# Designing a minibinder for a Streptomyces anti-sigma factor

How can a small protein cover a surface that mixes oily side chains, charged groups and polar backbone? Burying the oily parts is favorable, but polar groups stripped of water need new partners. That is the problem at this site on an anti-sigma regulatory factor (Ser/Thr protein kinase) from Streptomyces, where β-strands lie beside a helix and several loops.

Target sequence: MLGCDITEPRLRCVLPFKAVPEQMALLRRTTAKQLRQWGTPDVIEDAELLVTELASNVVKHVGEGEPATLILEWNKGRLRLEVHDTSPVSPSLDEADGDQECGRGLHLIAFVATDWGTAHTAVGKAVWCEVVPAAEGAL

Starting minibinder, 76 residues: EIIYKYKVKEDNFIIKFDFIKDGKDSYIIANIYYENDYEIRVKKVKFLEPITITFTDKKTGEEVEFTFILLDKLLN

Predicted structure:
């Protein structure tokens, strides 16, 4: 019997959105709904917070009204969140100049997420973070 | 008119997703590039209505399932 070689589909959720402040509640609600459907309720509060901070950074630093895409991925007990935008300019943690609320957002991401980072893409950049459930036992 | 783009690189294929508006209708176009093949899929999309597109890696048989939920009402 070759039971384990037949893999279940890898699951991703792709959420194109317009980067406006009015969409933050919809992003949170849709993220929460998807995570419930995936059976991962333990990460919802952290995910809602992180989605809001990631998307708000696009509004503030890339431009209000710009196209962006939220990606959710659940893999091996980890939730990965990515926001893709059209700006190649990566956020700077070394110097929190300009908008002080943006600097607070990055510190909040670093505080809540297990890990985070940036990557350059063909159309701009992605800012990503990962969350594990608190019940993982890795305290 | 292409409004959103998303590119994914899988082990044995690349997928480029384009979200477009054509009149009153909105679509997702998936362009799938294999080593020796090319495939196009088109699906109609509406605001907040989830659609699922599944791709099979022709080399391994593994499936990748994408759920798309359009959050931009202007594309609907």
């Amino acid at each position: 019997m070759l039971g384990c070689d037949i893999t279940e589909p890898r699951l991703r959720c792709v959420l194109p959105f317009k980067a406006v402040p009015e969409q933050m509640a919809l992003l949170r609600r849709t993220t929460a709904k998807q995570l419930r459907q995936w059976g991962t309720p333990d990460v919802i509060e952290d995910a809602e917070l992180l989605v809001t901070e990631l998307a708000s950074n696009v509004v503030k630093h890339v431009g209000e009204g710009e196209p962006a895409t939220l990606i959710l991925e659940w893999n091996k007990g980890r939730l990965r969140l990515e926001v893709h935008d059209t700006s190649p300019v990566s956020p700077s943690l070394d110097e929190a100049d300009g908008d002080q609320e943006c600097g607070r957002g990055l510190h909040l991401i670093a505080f809540v997420a297990t890990d985070w980072g940036t990557a350059h893409t063909a159309v701009g950049k992605a800012v990503w973070c990962e969350v594990v459930p608190a019940a993982e036992g890795a305290l | 008119e292409i409004i959103y783009k998303y590119k994914v690189k899988e082990d044995n294929f690349i997928i480029k997703f384009d979200f477009i508006k054509d009149g009153k209708d909105s679509y997702i176009i998936a362009n799938i590039y294999y080593e020796n093949d090319y495939e196009i899929r088109v699906k109609k999309v509406k605001f907040l209505e989830p659609i699922t597109i599944t791709f099979t890696d022709k080399k391994t048989g593994e499936e990748v399932e994408f759920t798309f939920i359009l959050l931009d009402k202007l594309l609907n």

All structures and binding effects here are calculated, and only experiments could confirm them. Each candidate is compared with the baseline, the best design so far, and its mutations carry forward only if it improves on that design. Mutations always refer to the binder.

## 1. What does E10T do in strand 1?

The predicted effect is negative. Binder E10 forms salt bridges with target R10 and R12, whereas the threonine candidate cannot be placed reliably. A short, neutral side chain probably gives up that attraction and offers little in return.

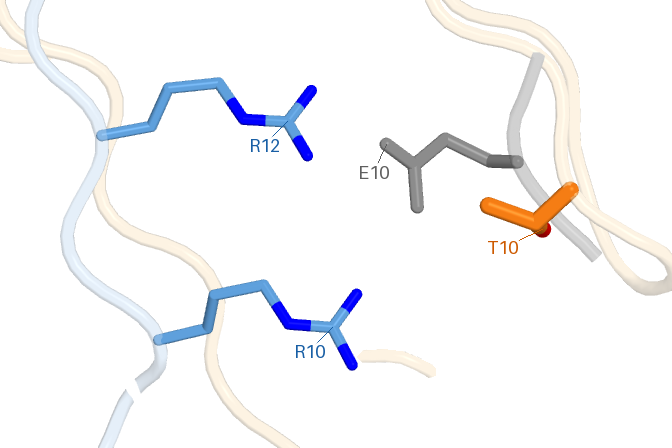
E10T beside target R10 and R12, with the old side chain gray, the new one orange and target residues blue. These views use one predicted model apiece and draw its polar contacts as dashes; the text goes by what most predictions agree on, which may be fewer bonds.

## 2. How does Y6Q fare in strand 1?

Predicted affinity is about the same, so the baseline stays. Binder Y6 rests against target V14, I71 and H84. Glutamine loses V14 but touches target T69, I71 and H84, hydrogen bonding to T69 and H84. These polar bonds may compensate for the missing ring.

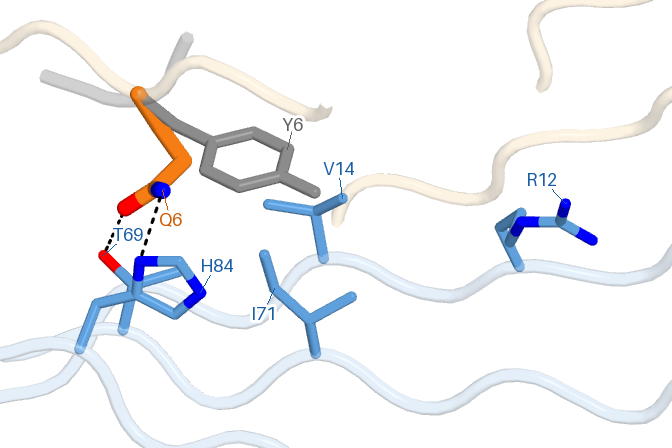
Y6Q with target R12, V14, T69, I71 and H84.

## 3. What follows from F19Q in strand 2 and I69S in strand 6?

The pair is expected to reduce affinity sharply. In the baseline, F19 touches target P16, while I69 nestles against target C13, L15 and T30 and shares a backbone hydrogen bond with V14. The candidate has no dependable binding position. Lost hydrophobic packing is a likely cause, though neither mutation can be singled out.

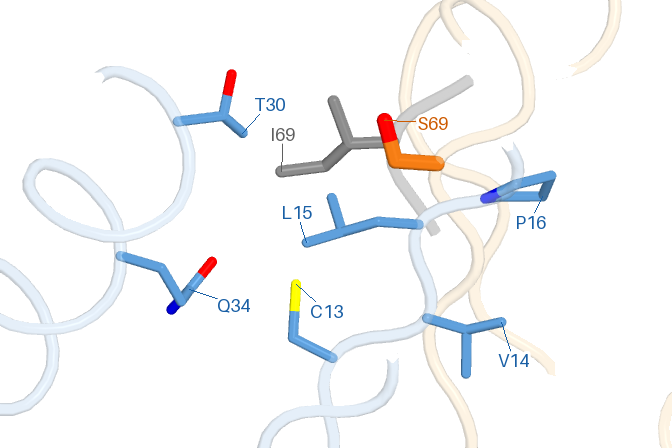
I69S laid onto the earlier pose, near target C13, V14, L15, P16, T30 and Q34.

## 4. Does E63D matter in strand 6?

The predicted effect is neutral, and E63 remains. Neither acid holds a steady target contact here, which may be why shortening the side chain while keeping its charge matters little.

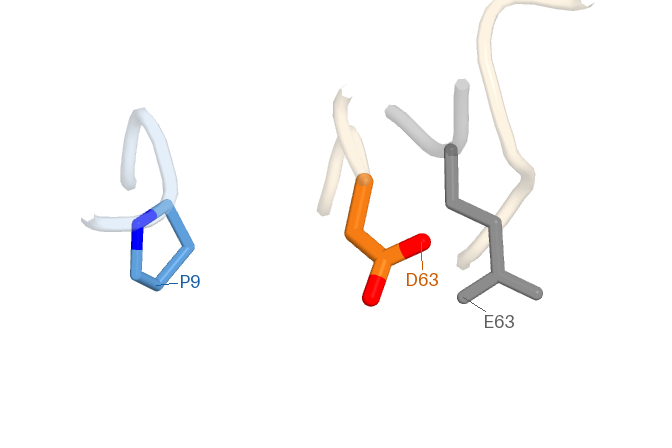
E63D near target P9.

## 5. What about the loop mutation F47M with F68W in strand 6?

Together they have a negative predicted effect. Methionine loses the contact F47 makes with L26 on the target helix. Tryptophan keeps the F68 contact with target V14 and adds P16, while binder Y4 lets go of target F17 and P67. The losses may outweigh the larger ring's reach, but each mutation's share is unknown.

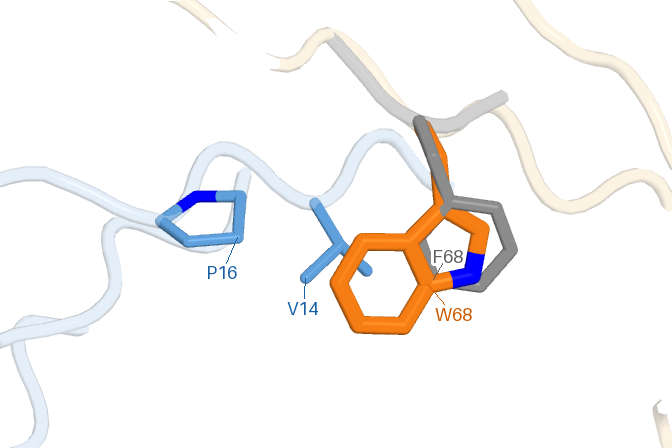
F68W with target V14 and P16.

## 6. How do Y6F in strand 1 and F68K in strand 6 combine?

Their predicted effect is strongly negative, and no convincing complex emerges. Y6F removes the hydroxyl from a ring lying against target V14, I71 and H84. F68K replaces another neighbor of V14 with a charged side chain that is costly to bury. Either or both could be responsible.

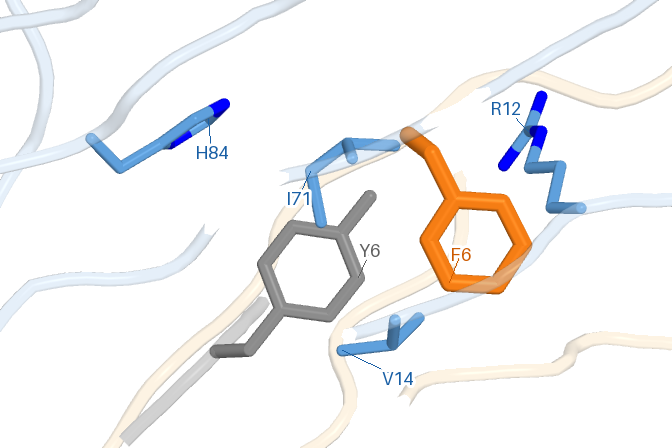
Y6F overlaid on the earlier pose, with target R12, V14, I71 and H84.

## 7. What does L71V do in the loop after strand 6?

It is expected to reduce affinity. Binder L71 sits among target L15, F17, L26, L27 and T30, between strand and helix, and its backbone hydrogen bonds to P16 and Q23. With valine, the binder's placement becomes uncertain. Although still hydrophobic, valine is probably too short to fill this space.

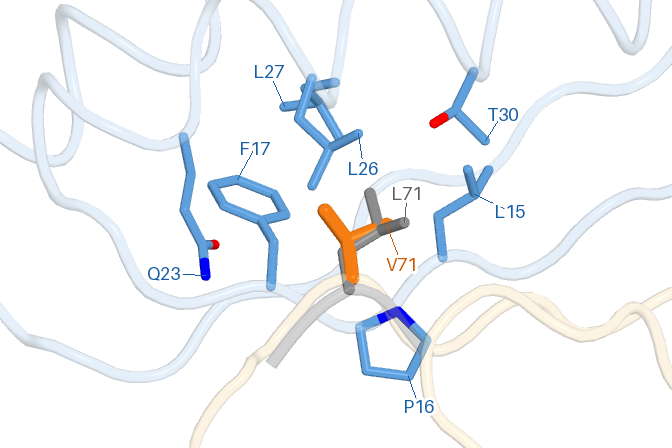
L71V among target L15, P16, F17, Q23, L26, L27 and T30.

## 8. How does strand 1 respond to E10A?

The predicted effect is negative. A methyl group cannot reproduce glutamate's salt bridges to target R10 and R12, and the modelled arrangement is unreliable. Like threonine, alanine seems too small to supply useful packing instead.

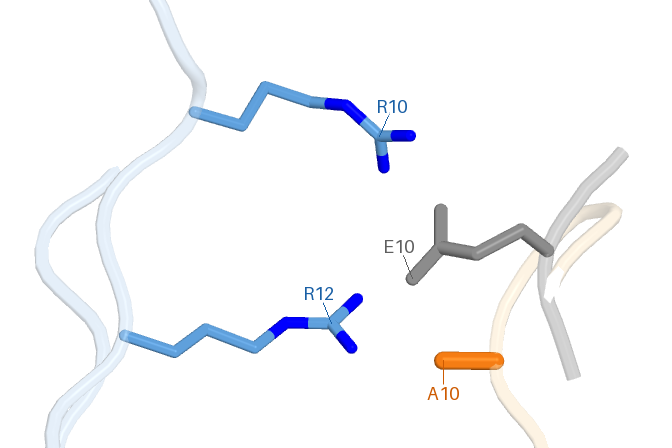
E10A placed on the earlier pose beside target R10 and R12.

## 9. What happens with Y6K in strand 1?

Lysine is expected to reduce affinity greatly. The ring that meets target V14, I71 and H84 is gone, and no clear binding mode remains. Since glutamine is tolerated, ring loss alone is an unlikely explanation. A positive charge may be unwelcome on this partly oily patch near target R12.

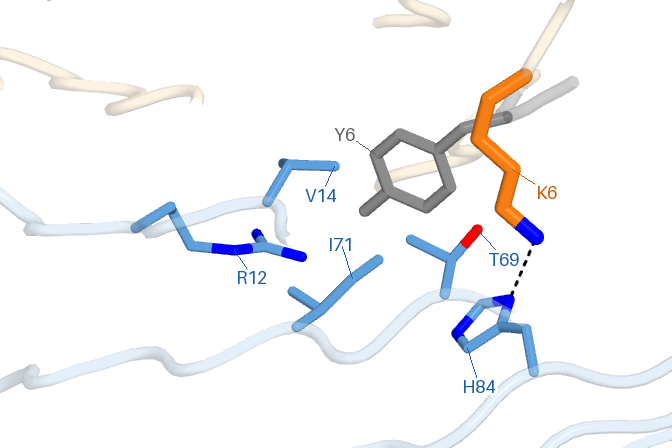
Y6K with target R12, V14, T69, I71 and H84.

## 10. What comes of K9E in strand 1 and E65Q in strand 6?

The pair is expected to enhance affinity, and both mutations enter the baseline. Position 9 has no steady target contact before or after. Binder E65 only grazes target R10, L11 and R12, whereas Q65 forms backbone hydrogen bonds with R10 and R12 and lies against L11. Binder V64 and K73 also gain contacts, while Y4 loses some.

Longer pairing between binder and target strands is a plausible explanation. However, K9E also makes the binder more negative, which could suit the target's arginines, so neither mutation earns sole credit.

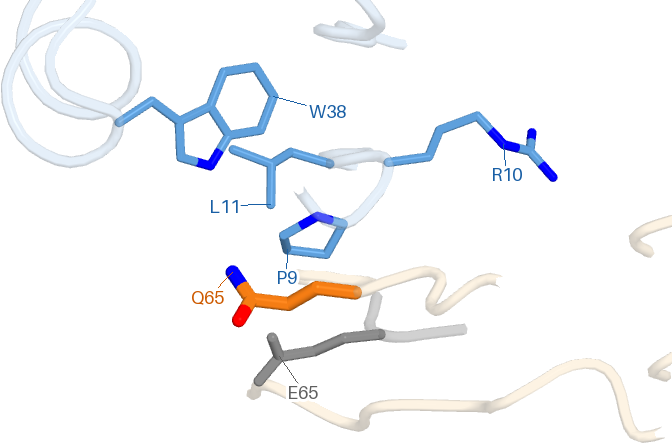
E65Q near target P9, R10, L11 and W38.

## 11. How does F68G in strand 6 fare with L75V in the terminal loop?

The predicted effect is strongly negative. Baseline F68 covers target V14 and L75 touches target P16, but the candidate lacks a trustworthy fit. Glycine removes the ring and may loosen the strand, while valine shortens the loop's reach. Their contributions cannot be separated.

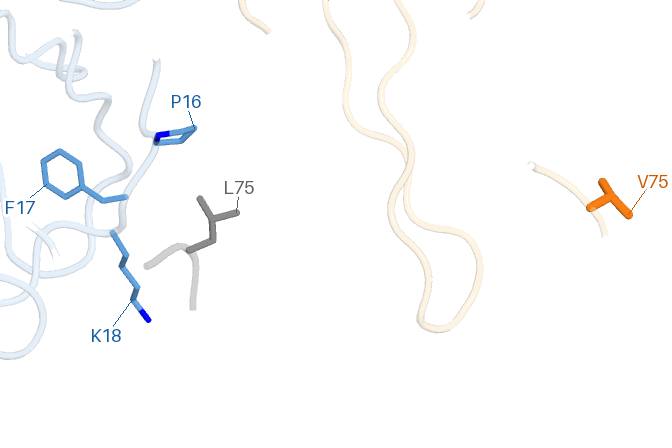
L75V superimposed on the earlier pose, with target P16, F17 and K18.

## 12. What does Q65D change in strand 6?

This mutation is expected to reduce affinity. Aspartate retains glutamine's backbone bonds to target R10 and R12 and its contact with L11, so local contacts do not explain the result. Farther away, binder K73 loses target Q23 and L26. With both glutamate and aspartate appearing in poorer designs, position 65 may prefer a neutral residue.

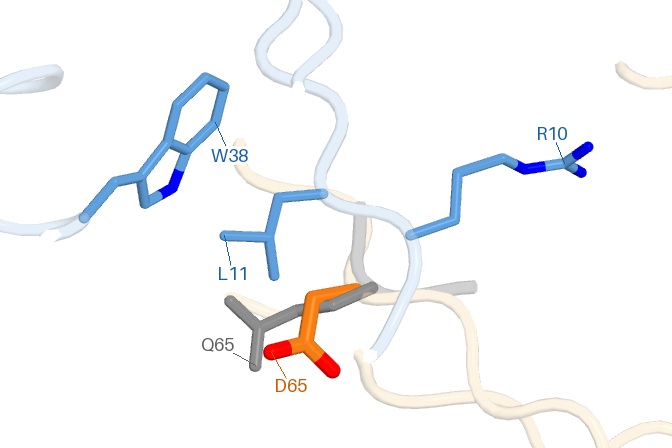
Q65D beside target R10, L11 and W38.

## 13. Does L75A matter in the terminal loop?

Expected affinity is essentially unchanged, and the baseline keeps L75. Alanine gives up leucine's contact with target P16. The binder shifts, so that its Y4 gains target F17 and P67 while its E63 and V64 lose target R10. These changes may roughly cancel.

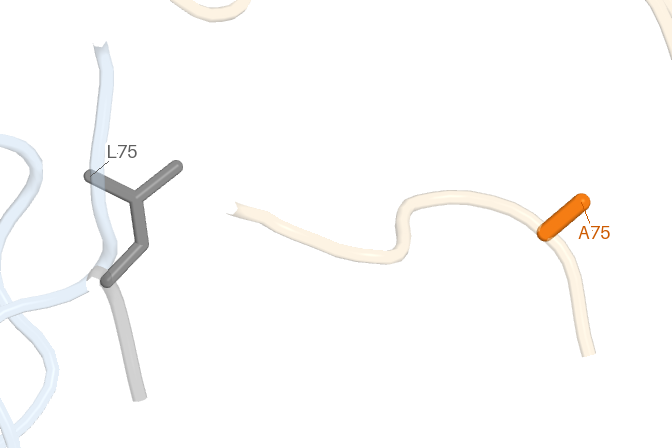
L75A with the old binder laid onto the new pose and no target residue near enough to draw.

## 14. What is the effect of Y4R in strand 1?

It is predicted to be negative. Binder Y4 touches target P16 and hydrogen bonds to T69. Arginine instead meets target P67 and bonds to the backbone of F17 and A68. As the binder moves, its K73 and L74 lose contacts, suggesting that the new bonds come at a cost elsewhere.

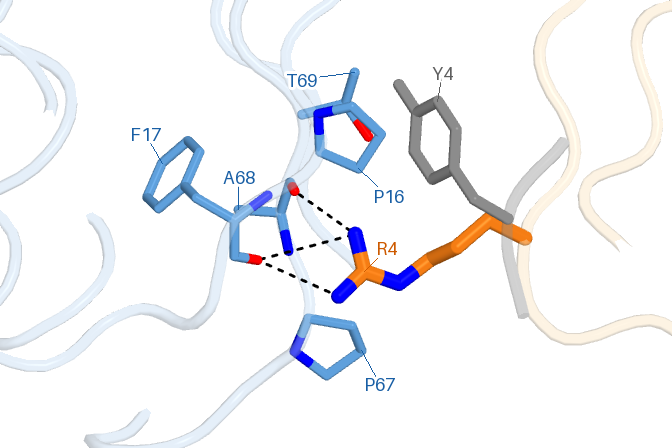
Y4R with target P16, F17, P67, A68 and T69, the old binder overlaid on the new pose.

## 15. How do V8E in strand 1 and T67I in strand 6 act together?

They are expected to reduce affinity substantially. Binder V8 only brushes target R12, while T67 pairs with the backbone of target R12 and V14 and touches C13. The candidate's position on the target is unresolved. Isoleucine might crowd the paired strands, or the added acid might fit poorly, but neither is tested alone.

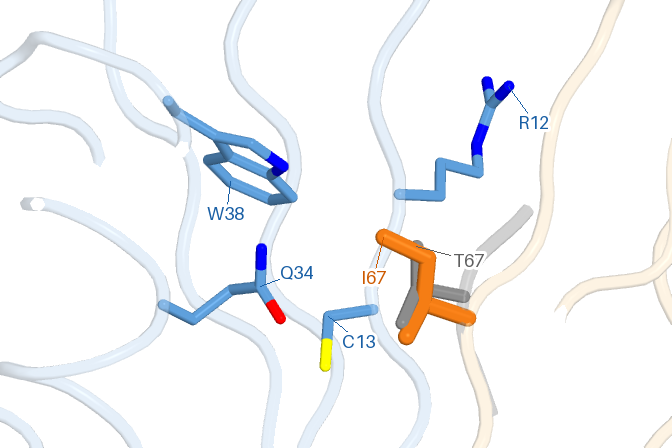
T67I with target R12, C13, Q34 and W38.

## 16. What do Y6W and E10I do in strand 1?

Their combined predicted effect is negative. In this baseline, Y6 hydrogen bonds to target R12 and touches V14 and I71. The binder shifts, and W6 lies against target P16, F17 and P67, bonding to the A68 backbone. Binder I10 takes over target V14 and I71, with the E10 salt bridges gone, and binder E63 loses its backbone bond to target R10. The rearrangement may cost more than it gains, though this candidate cannot show which mutation drives it.

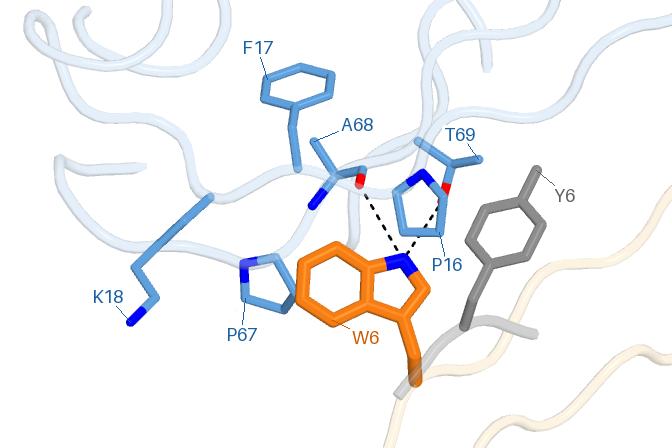
Y6W near target P16, F17, K18, P67, A68 and T69, with the old binder on the new pose.

## 17. What does Y6F do alone in strand 1?

The predicted effect is large and negative. Phenylalanine still touches target V14 and I71 and adds H84, but loses the hydrogen bond to R12. Binder K73 and L74 also lose contacts. Together with the tolerated glutamine, this suggests that an uncharged hydrogen-bonding group matters more here than a ring alone.

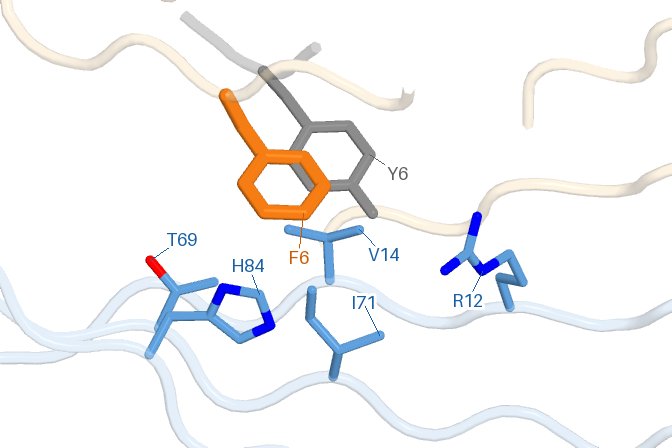
Y6F beside target R12, V14, T69, I71 and H84.

## 18. How does E63K fare in strand 6?

The predicted effect is positive, and K63 joins the baseline. Both residues lie against target P9 and share a backbone hydrogen bond with R10, so the contacts leave the gain unexplained. A broader electrostatic effect is possible, and would fit the neutral result of keeping the charge in E63D.

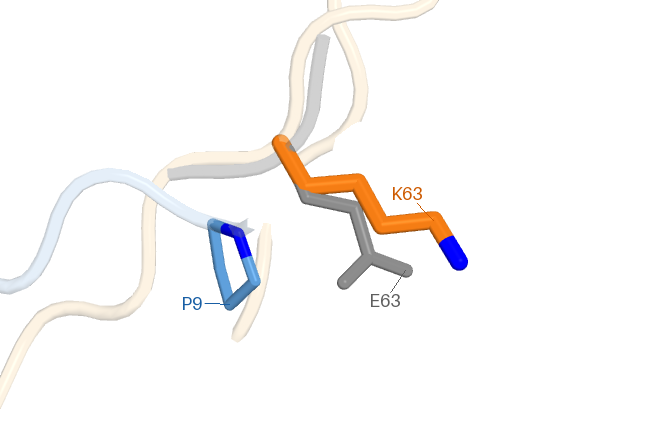
E63K beside target P9.

## 19. What does E10I do alone in strand 1?

It is expected to enhance affinity and is kept. Isoleucine exchanges the salt bridges with target R10 and R12 for packing against R12 and I71. The binder shifts: its Y6 leaves target V14 and I71 and bonds to the H84 backbone, while its K7 reaches target V123.

Unlike alanine or threonine, isoleucine may offer enough nonpolar surface to repay the lost charge pairing, although those smaller residues are tested on an earlier baseline. The result also casts suspicion on Y6W in candidate 16, with the caveat that position 63 differs too.

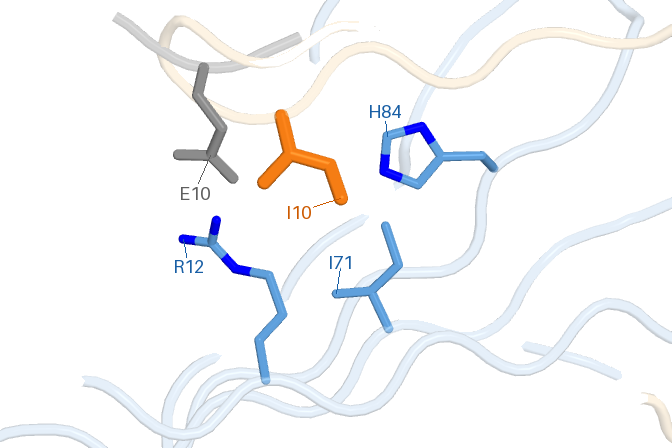
E10I with target R12, I71 and H84, the old binder superimposed on the new pose.

## The resulting design

Candidate 19 is the best overall, carrying K9E, E10I, E63K and E65Q. Their combined predicted effect relative to the start is strongly positive, and the interface is modelled with confidence.

Final sequence: EIIYKYKVEIDNFIIKFDFIKDGKDSYIIANIYYENDYEIRVKKVKFLEPITITFTDKKTGEKVQFTFILLDKLLN

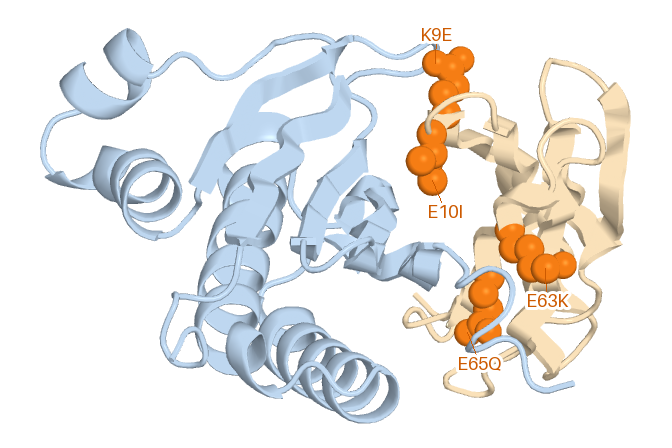
The final complex, with the target pale blue, the binder pale orange and side chains that differ from the start as orange spheres.

## What this target wants from a binder

The predictions favor extended strand pairing, with the backbone of binder positions 63, 65, 67, 69 and 71 bonded along target R10, R12, V14 and P16. Lysine is preferred to glutamate at 63, and glutamine to aspartate at 65. Sizeable hydrophobic side chains accompany this pairing: binder F68 covers target V14, while binder I69 and L71 reach between the target's strand and helix.

In binder strand 1, the predictions favor tyrosine over arginine at 4, a neutral hydrogen-bonding residue such as tyrosine at 6, and isoleucine at 10, where glutamate is the next best option tried.

They disfavor alanine or threonine at 10, phenylalanine or lysine at 6, and shortening L71 to valine. Replacing binder T67, F68 or I69 also looks risky, though that evidence comes only from paired mutations.